The target was the flagellar rod protein FlaI from Pseudoalteromonas.

Target sequence: MSGELDKLADYLEDLEAHCVAGELDKAETTLSKLDVSLRSIFSNTALNLSEQQVQYLQNCYTNIVDLNAKLQMQKADVTSQLSKHMGNQKKINAYKSI

Starting antibody Fv, numbered sequentially along each chain: VH: EVQLVESGGGLVQPGGSLKLSCAASGFTFSYLSMHWVRQASGKGLEWVGRIKSKEFKLATAYAASMRGRLTISRDDSKNTAFLQMNSLKSDDTAMYYCVIIPGIGFSQWGQGTLVTVSS VL: DIVMTQSPLSLSVTPGEPASISCRSSQSLLFSEGTNYLEWYLQKPGQSPQPLIYLASSRASGVPDRFSGSGSGTDFTLKIIRVEAEDAGTYYCMQTLQVPYTFGQGTRLEIK

Folding the sequences together gives this model.
Amino acid sequence: MSGELDKLADYLEDLEAHCVAGELDKAETTLSKLDVSLRSIFSNTALNLSEQQVQYLQNCYTNIVDLNAKLQMQKADVTSQLSKHMGNQKKINAYKSI
Amino acid sequence: EVQLVESGGGLVQPGGSLKLSCAASGFTFSYLSMHWVRQASGKGLEWVGRIKSKEFKLATAYAASMRGRLTISRDDSKNTAFLQMNSLKSDDTAMYYCVIIPGIGFSQWGQGTLVTVSS
Amino acid sequence: DIVMTQSPLSLSVTPGEPASISCRSSQSLLFSEGTNYLEWYLQKPGQSPQPLIYLASSRASGVPDRFSGSGSGTDFTLKIIRVEAEDAGTYYCMQTLQVPYTFGQGTRLEIK
């Protein structure tokens, strides 16, 4: 039990570090593993979770939602910058064909 | 590029104390756990302990052989982790490495700092 | 604590021939999300360990494709399909499923 919560902490550390560093593919991979792990913990009927452990998991879920929102914003920023670059290249190419 | 540079090793007498440092660069140090691993000359590798990020209350864990003699700490403003060793014995003589061990991805190791405990 | 056991402890290989190193854990290293938390390292004399394989089968950056990792649960294998002189050193497995993290005893690979 405490070993699983410890590993979840490692995943949350990874996720935040990847988001801050702009490593979006690694952040998405980490988020996917976190989701599977949390679903597994909540579906395990053999686990006898204390109120403190439930609160810890609820806090993890809140942090994951927040970090996922940050990840989506970072992806949107990258997409916007690529669109601006592609748009500028199209304008230049159109000008040259005149 | 990730870089981890250990320092503070040296010669110390049995019963003495030593504080090792690990200076980190090229990544977001404050968000990650930091680990210490040691290796006696001609021997295998032994995990010593780790400290989690501030978000996880700087939680520490230690190998049983080291419990009660070590304190791992960190200063995120200096991107530095520390290993305080007390009551040193001759069998603590080893190369000490700081290591990042992510949940996903491969570990990143420093070059090590040598601690020699001898009279 | 999870005990990691390597075999063989020593291996002598002719250049160009394959090598295989086994690592067994006293407990399953398979975590709830389907990942095996096992790493492989090579340590050359006088150097820090360098990562080869993480998550049982993923090659670390810059590692040649002649290195492969396989296995799940408690039984893991590192394979080198054509050993080269630069592959000499000591190979370690490590579990990162739960603290205290633990290493195998090492396998010394010599090149004839």
């Amino acid at each position: 039990m405490s070993g699983e919560l410890d590993k979840l902490a490692d995943y949350l550390e990874d996720l935040e570090a990847h988001c801050v560093a702009g490593e979006l593919d690694k952040a998405e991979t980490t988020l996917s593993k976190l989701d599977v792990s949390l679903r597994s913990i909540f579906s395990n009927t053999a686990l006898n979770l204390s109120e403190q452990q439930v609160q810890y998991l609820q806090n993890c879920y809140t942090n994951i939602v927040d970090l996922n929102a940050k990840l989506q914003m970072q992806k949107a920023d990258v997409t916007s910058q690529l669109s601006k670059h592609m748009g500028n290249q199209k304008k230049i190419n159109a000008y040259k064909s005149i | 590029e990730v870089q981890l540079v250990e320092s503070g090793g040296g010669l110390v007498q049995p019963g003495g104390s030593l504080k090792l440092s690990c200076a980190a660069s090229g990544f977001t140090f404050s968000y990650l756990s930091m680990h210490w691993v040691r290796q006696a000359s001609g021997k295998g590798l032994e995990w010593v302990g780790r400290i989690k990020s501030k978000e996880f209350k700087l939680a520490t864990a230690y190998a049983a052989s080291m419990r009660g003699r070590l304190t791992i700490s960190r200063d995120d403003s200096k991107n530095t982790a520390f290993l305080q060793m007390n009551s040193l014995k001759s069998d603590d003589t080893a190369m000490y490495y700081c290591v990042i061990i992510p949940g996903i991805g491969f570990s990143q190791w420093g070059q090590g700092t040598l601690v020699t405990v001898s009279s | 604590d999870i005990v990691m056991t390597q075999s063989p402890l020593s291996l002598s290989v002719t250049p160009g021939e394959p090598a295989s190193i086994s690592c067994r854990s006293s407990q399953s290293l398979l975590f709830s999300e389907g990942t095996n938390y096992l790493e492989w390292y090579l340590q050359k004399p006088g150097q820090s360990p360098q990562p080869l394989i993480y998550l049982a089968s993923s090659r670390a950056s810059g590692v040649p494709d002649r290195f492969s990792g396989s296995g799940s649960g408690t039984d893991f294998t590192l394979k080198i399909i054509r050993v080269e002189a630069e592959d000499a050193g000591t190979y370690y497995c490590m579990q990162t499923l739960q603290v205290p993290y633990t290493f195998g005893q090492g396998t010394r690979l010599e090149i004839k």

All structures were computed, and the effect of each edit was inferred from those predictions rather than measured.

## Trial 1: VH position 55

The first edit was VH Glu55 to Arg, in CDR-H2. The glutamate had hydrogen bonded to target Asn63 but lay close to the like charge of target Glu16. The result was a large predicted gain in binding, and this design became the parent sequence. Arginine kept the bond to Asn63 and formed a salt bridge with Glu16, so the gain probably came from turning repulsion into attraction.

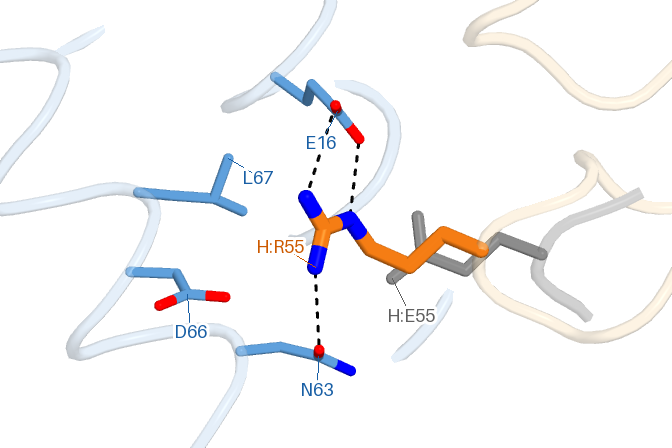
VH Glu55 to Arg near target Glu16, Asn63 and Asp66, with the old side chain gray, the new one orange and target residues blue. In every panel, a dashed line is a polar contact in that particular model; the description keeps to bonds found in a majority of the models.

## Trial 2: VH positions 32 and 52

VH Leu32 to Met was combined with VH Lys52 to Arg. The leucine had rested against target Ala17, while the lysine bridged target Asp6 and Asp10 and lay against Ala9. The pair was predicted to strengthen binding, and both edits entered the parent sequence. Met32 only grazed the target. Arg52 kept the lysine's contacts and added a salt bridge to Glu13 and a hydrogen bond to the Asp6 backbone, making it the likelier contributor, although this trial did not separate the two.

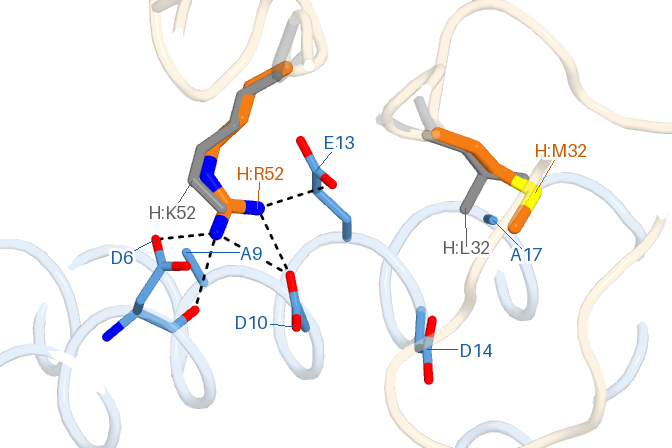
VH Lys52 to Arg and Leu32 to Met, with target Asp6, Asp10, Glu13 and Ala17.

## Trial 3: VH position 52

VH Arg52 to Lys was tested alone, altering the side chain that spanned target Asp6, Asp10 and Glu13. This design was predicted to bind worse than the parent sequence. Lysine still paired with both aspartates but lost Glu13 and the Asp6 backbone. Since the charge was unchanged, arginine's advantage probably lay in its longer reach and broad guanidinium group, which can serve several acceptors at once.

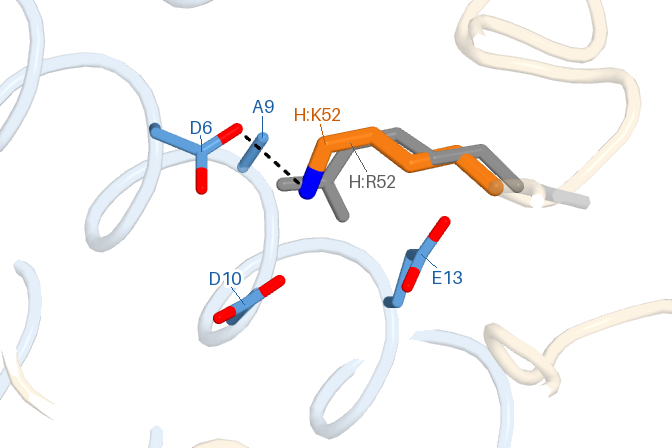
VH Arg52 to Lys beside target Asp6, Asp10 and Glu13.

## Trial 4: VH position 55

VH Arg55 was changed to Pro. In the parent sequence, the arginine formed salt bridges with target Glu16 and Asp66, hydrogen bonded to Asn63 and touched Leu67, though it also approached the positive Lys70. A predicted loss followed, and arginine was retained. Proline made no lasting contact with the target. Merely avoiding a negative charge here thus seemed less useful than reaching the acidic residues with a positive one.

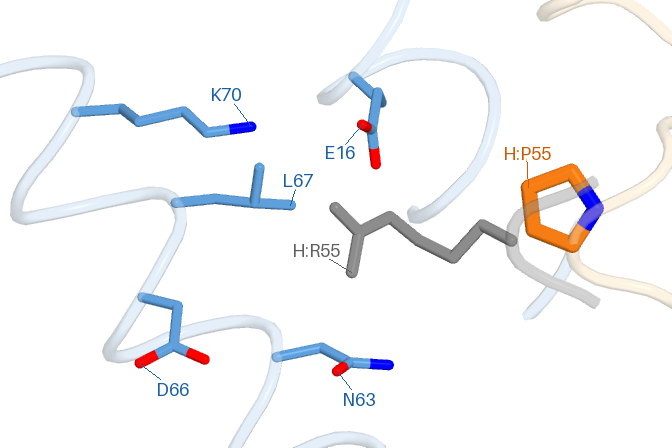
VH Arg55 to Pro, with target Glu16, Asn63, Asp66, Leu67 and Lys70.

## Trial 5: VH position 52 and VL position 101

VH Arg52 to Lys was paired with VL Tyr101 to Trp. The arginine held its three acidic partners, whereas the CDR-L3 tyrosine only brushed target Lys7 and Asp10. Together the edits were predicted to weaken binding, and neither was kept. Lys52 again fell short of Glu13, and tryptophan found no stable partner. The lysine alone could have accounted for the outcome.

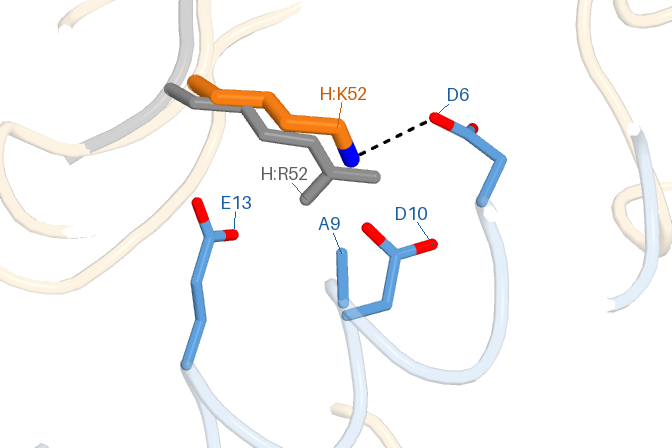
VH Arg52 to Lys, shown against target Asp6, Ala9, Asp10 and Glu13.

## Trial 6: VH positions 31 and 33

Two CDR-H1 edits were made, VH Tyr31 to Gln and VH Ser33 to Leu. The tyrosine had covered target Glu16, Ala17 and Val20, and the serine had hydrogen bonded to target Glu13 through both backbone and side chain. The design was predicted to bind far worse and was set aside. Gln31 covered the same patch, but Leu33 touched Glu13 without either bond. Placing a hydrocarbon against a carboxylate was a plausible cause, although the loss of the aromatic ring may also have mattered.

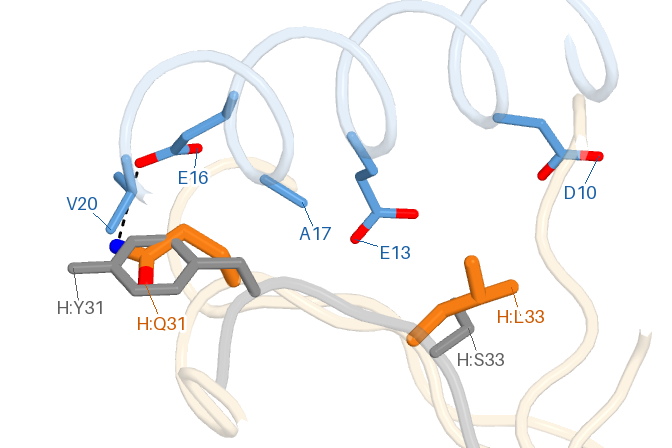
VH Tyr31 to Gln and Ser33 to Leu, with target Glu13, Glu16, Ala17 and Val20.

## Trial 7: VH positions 31 and 104

VH Tyr31 to Phe accompanied VH Ile104 to Leu. The tyrosine lay over target Glu16, Ala17 and Val20; the CDR-H3 isoleucine contacted target Tyr11 and Lys33 and bonded to Asp14 through its backbone. The outcome was a predicted loss, leaving the parent sequence unchanged. Phe31 preserved the tyrosine's contacts. Leu104 kept the backbone bond but now lay against Asp14 and His18, suggesting that its different branching fitted less well, though neither edit was isolated.

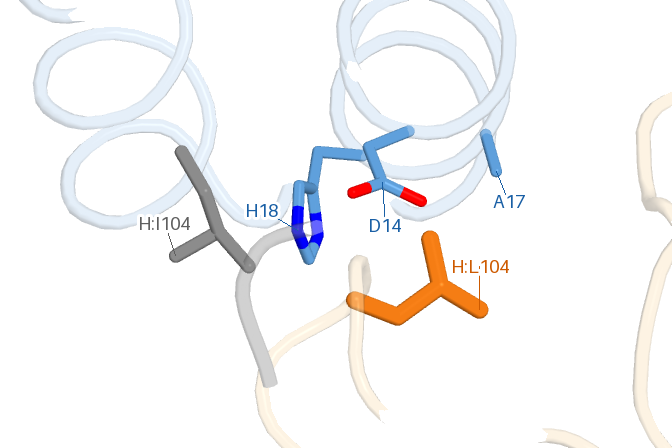
VH Ile104 to Leu near target Asp14, Ala17 and His18, with the old binder superimposed on the new pose.

## Trial 8: VH position 33

VH Ser33, with its two hydrogen bonds to target Glu13, was changed to Phe. This single edit was predicted to weaken binding greatly and was discarded. The ring lay against Ala9 and Glu13 and the backbone bond survived, but the side-chain bond vanished, as did the salt bridge between VH Arg50 and target Asp6. As with leucine, a bulky nonpolar group appeared a poor substitute for a small hydroxyl.

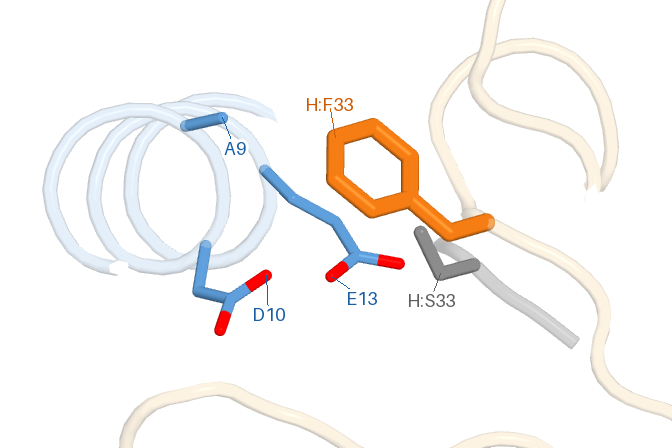
VH Ser33 to Phe beside target Ala9, Asp10 and Glu13.

## Trial 9: VH position 53

The next edit was VH Ser53 to Tyr. This CDR-H2 serine also bonded to target Glu13 through backbone and side chain. The variant was predicted to bind worse, so serine remained. Tyrosine touched Glu13 and Glu16 and hydrogen bonded to the latter, but both bonds to Glu13 were gone. Its hydroxyl probably sat too far from the backbone to take over the serine's role.

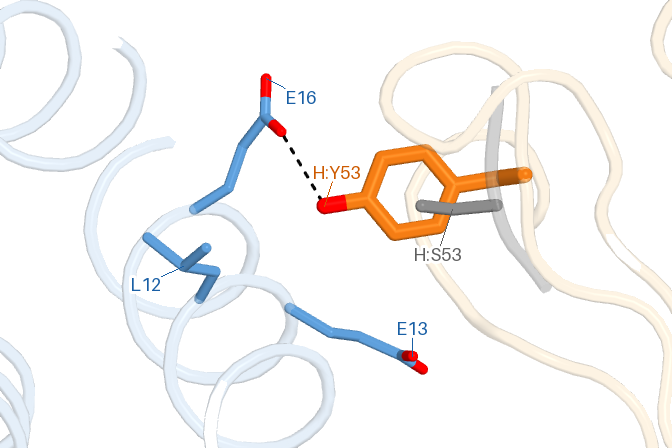
VH Ser53 to Tyr, with target Leu12, Glu13 and Glu16.

## Trial 10: VH position 52 and VL position 96

VH Arg52 to Lys was combined with VL Thr96 to Val. The arginine bridged target Asp6, Asp10 and Glu13, and the threonine bonded to target Lys7 through its backbone. Predicted binding weakened, and both edits were dropped. Valine preserved the backbone bond, which needs no particular side chain, so the lysine's loss of Glu13 and the Asp6 backbone was the simplest explanation.

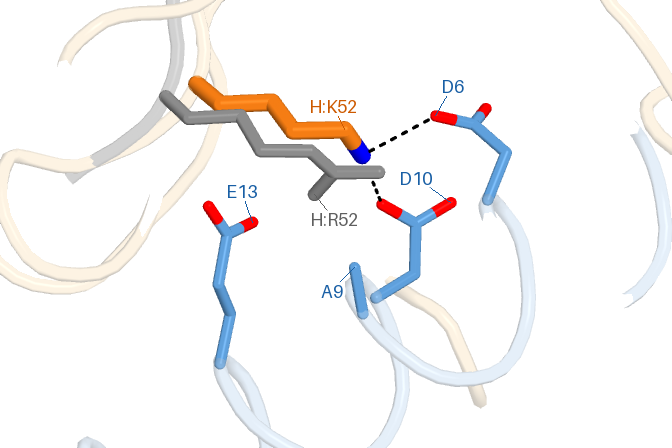
VH Arg52 to Lys facing target Asp6, Asp10 and Glu13.

## Trial 11: VH position 31 and VL position 97

This trial made the edits VH Tyr31 to Trp and VL Leu97 to Phe. The tyrosine sat on target Glu16, Ala17 and Val20, while the leucine scarcely reached target Gly3 and Lys7. The pair gave a predicted loss and was not adopted. Trp31 kept its patch and added a hydrogen bond to Glu16, and Phe97 remained peripheral. A few contacts elsewhere lapsed, but those of the edited residues did not explain the result.

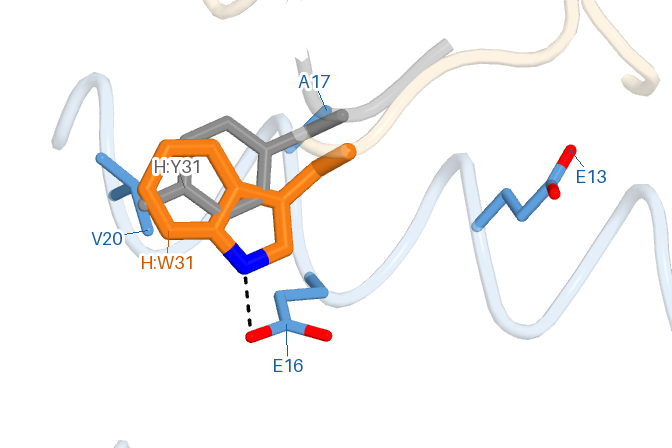
VH Tyr31 to Trp over target Glu16, Ala17 and Val20.

## Trial 12: VH position 52 and VL position 32

VH Arg52 to Lys, at the acidic cluster, was joined by VL Ser32 to Lys. The CDR-L1 serine had hydrogen bonded to target Ser40 through backbone and side chain. A large predicted loss resulted, and the parent sequence stood. VH Lys52 shed the same contacts as before, while VL Lys32 touched Glu4 and Ser40 without a hydrogen bond or salt bridge. Because the loss exceeded that of the VH edit alone, the uncompensated VL lysine probably added its own cost.

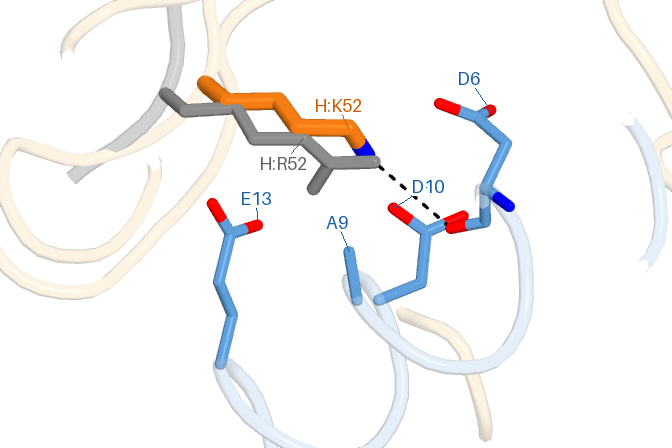
VH Arg52 to Lys with target Asp6, Ala9, Asp10 and Glu13.

## Trial 13: VH position 52

VH Arg52 to Gln put a neutral amide in place of the charge facing target Asp6, Asp10 and Glu13. The edit was predicted to weaken binding and was not carried forward. Glutamine made only glancing contact with Ala9 and Glu13, and VH Arg50 also lost its bridge to Asp6. Taken with the lysine variants, this suggested that the site favored arginine's combination of charge and reach.

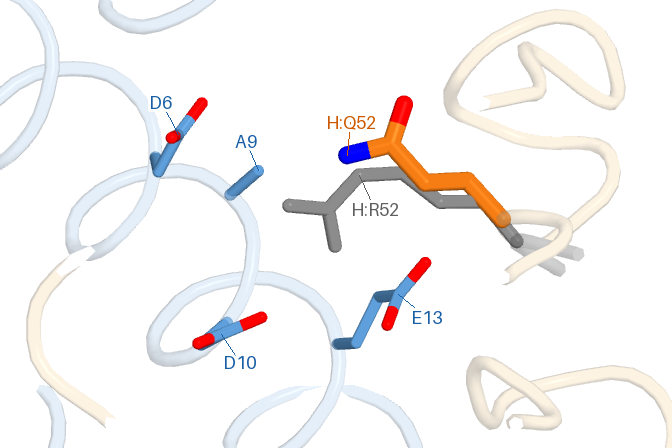
VH Arg52 to Gln near target Asp6, Asp10 and Glu13.

## Trial 14: VL positions 32 and 37

VL Ser32 to Phe and VL Tyr37 to Leu were introduced together in CDR-L1. The serine had bonded to target Ser40, and the tyrosine had lain against target Lys7 and bonded to Tyr11. This design was predicted to bind better and became the parent sequence. Phe32 settled against Met1, Glu4, Leu5, Ser37 and Ile41, while Leu37 kept only the Lys7 contact. Burial of this partly hydrophobic patch probably outweighed the lost hydrogen bonds, though the edits were not tested separately.

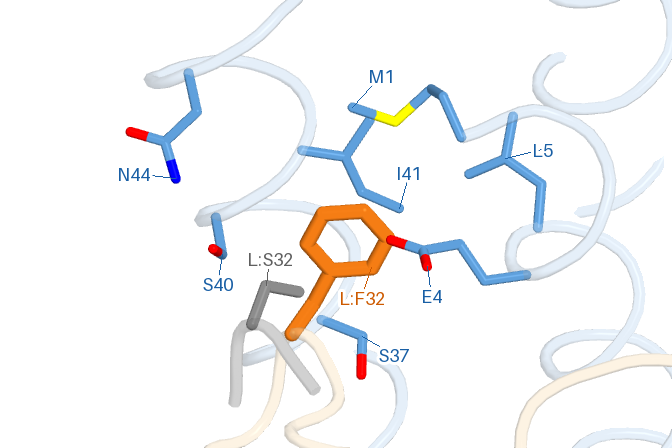
VL Ser32 to Phe among target Met1, Glu4, Leu5, Ser37, Ser40 and Ile41.

## Trial 15: VL positions 32 and 33

VL Phe32 to Ser was paired with VL Glu33 to Ile. The phenylalanine covered the patch around target Leu5 and Ile41; the glutamate bonded to target Tyr11, bridged Lys33 and touched Val36 and Ser37. The changes brought a predicted loss, and both were rejected. Ser32 hardly reached Ser37, and Ile33 only skimmed Ser40. Nonpolar packing and polar pairing disappeared together, so either could have been responsible.

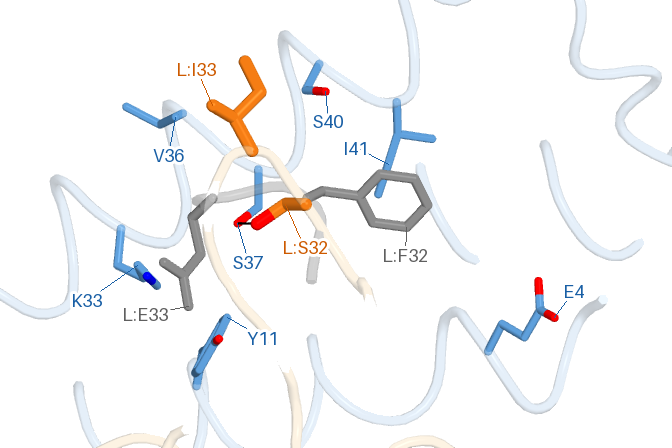
VL Phe32 to Ser and Glu33 to Ile, with target Tyr11, Lys33, Ser37, Ser40 and Ile41.

## Trial 16: VH position 33 and VL position 97

VH Ser33 to His was combined with VL Leu97 to Arg. The serine bonded to target Glu13, and the leucine now rested on target Glu4. The design was predicted to bind far worse and was not retained. Its placement on the target was too uncertain for contacts to be read. The outcome matched earlier enlargements of VH Ser33, but a contribution from the arginine could not be excluded.

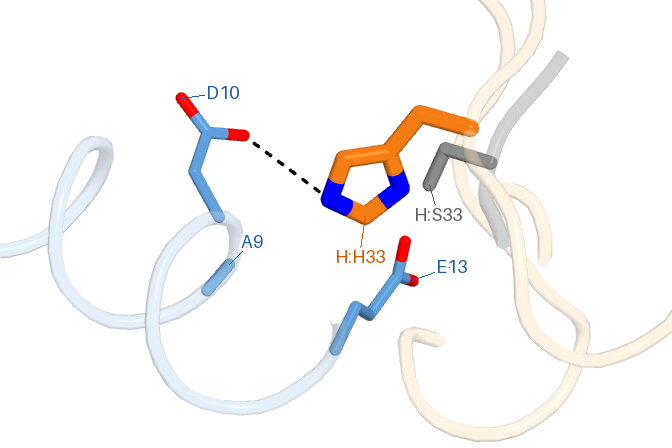
VH Ser33 to His near target Ala9, Asp10 and Glu13.

## The final design and the target's preferences

The best design came from trial 14 and carried VH Met32, Arg52 and Arg55 with VL Phe32 and Leu37. It had a confidently modelled interface and was predicted to bind far better than the starting antibody.

Final sequence: VH: EVQLVESGGGLVQPGGSLKLSCAASGFTFSYMSMHWVRQASGKGLEWVGRIRSKRFKLATAYAASMRGRLTISRDDSKNTAFLQMNSLKSDDTAMYYCVIIPGIGFSQWGQGTLVTVSS VL: DIVMTQSPLSLSVTPGEPASISCRSSQSLLFFEGTNLLEWYLQKPGQSPQPLIYLASSRASGVPDRFSGSGSGTDFTLKIIRVEAEDAGTYYCMQTLQVPYTFGQGTRLEIK

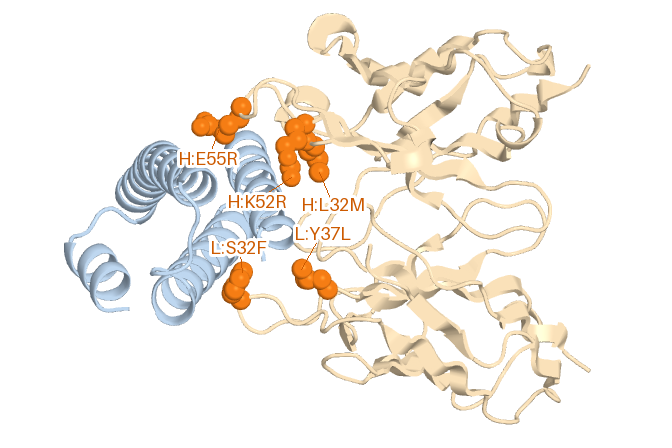
The whole final complex, with the target pale blue, the binder pale orange and side chains that differ from the start as orange spheres.

The predictions favored a binder that met the target's acidic helical face with long, positive side chains: VH Arg52 for Asp6, Asp10 and Glu13, and VH Arg55 for Glu16 and Asp66. Target Glu13 was also best served by the small hydroxyls of VH Ser33 and Ser53. With less certainty, since these positions changed only in pairs, they favored VH Tyr31 over target Ala17 and Val20, VH Ile104 against Tyr11 and Lys33, an aromatic ring at VL position 32 near Leu5 and Ile41, and VL Glu33 for Tyr11 and Lys33. They argued against glutamate or proline at VH position 55, lysine or glutamine at VH position 52, lysine at VL position 32, and bulky replacements for either serine that held target Glu13.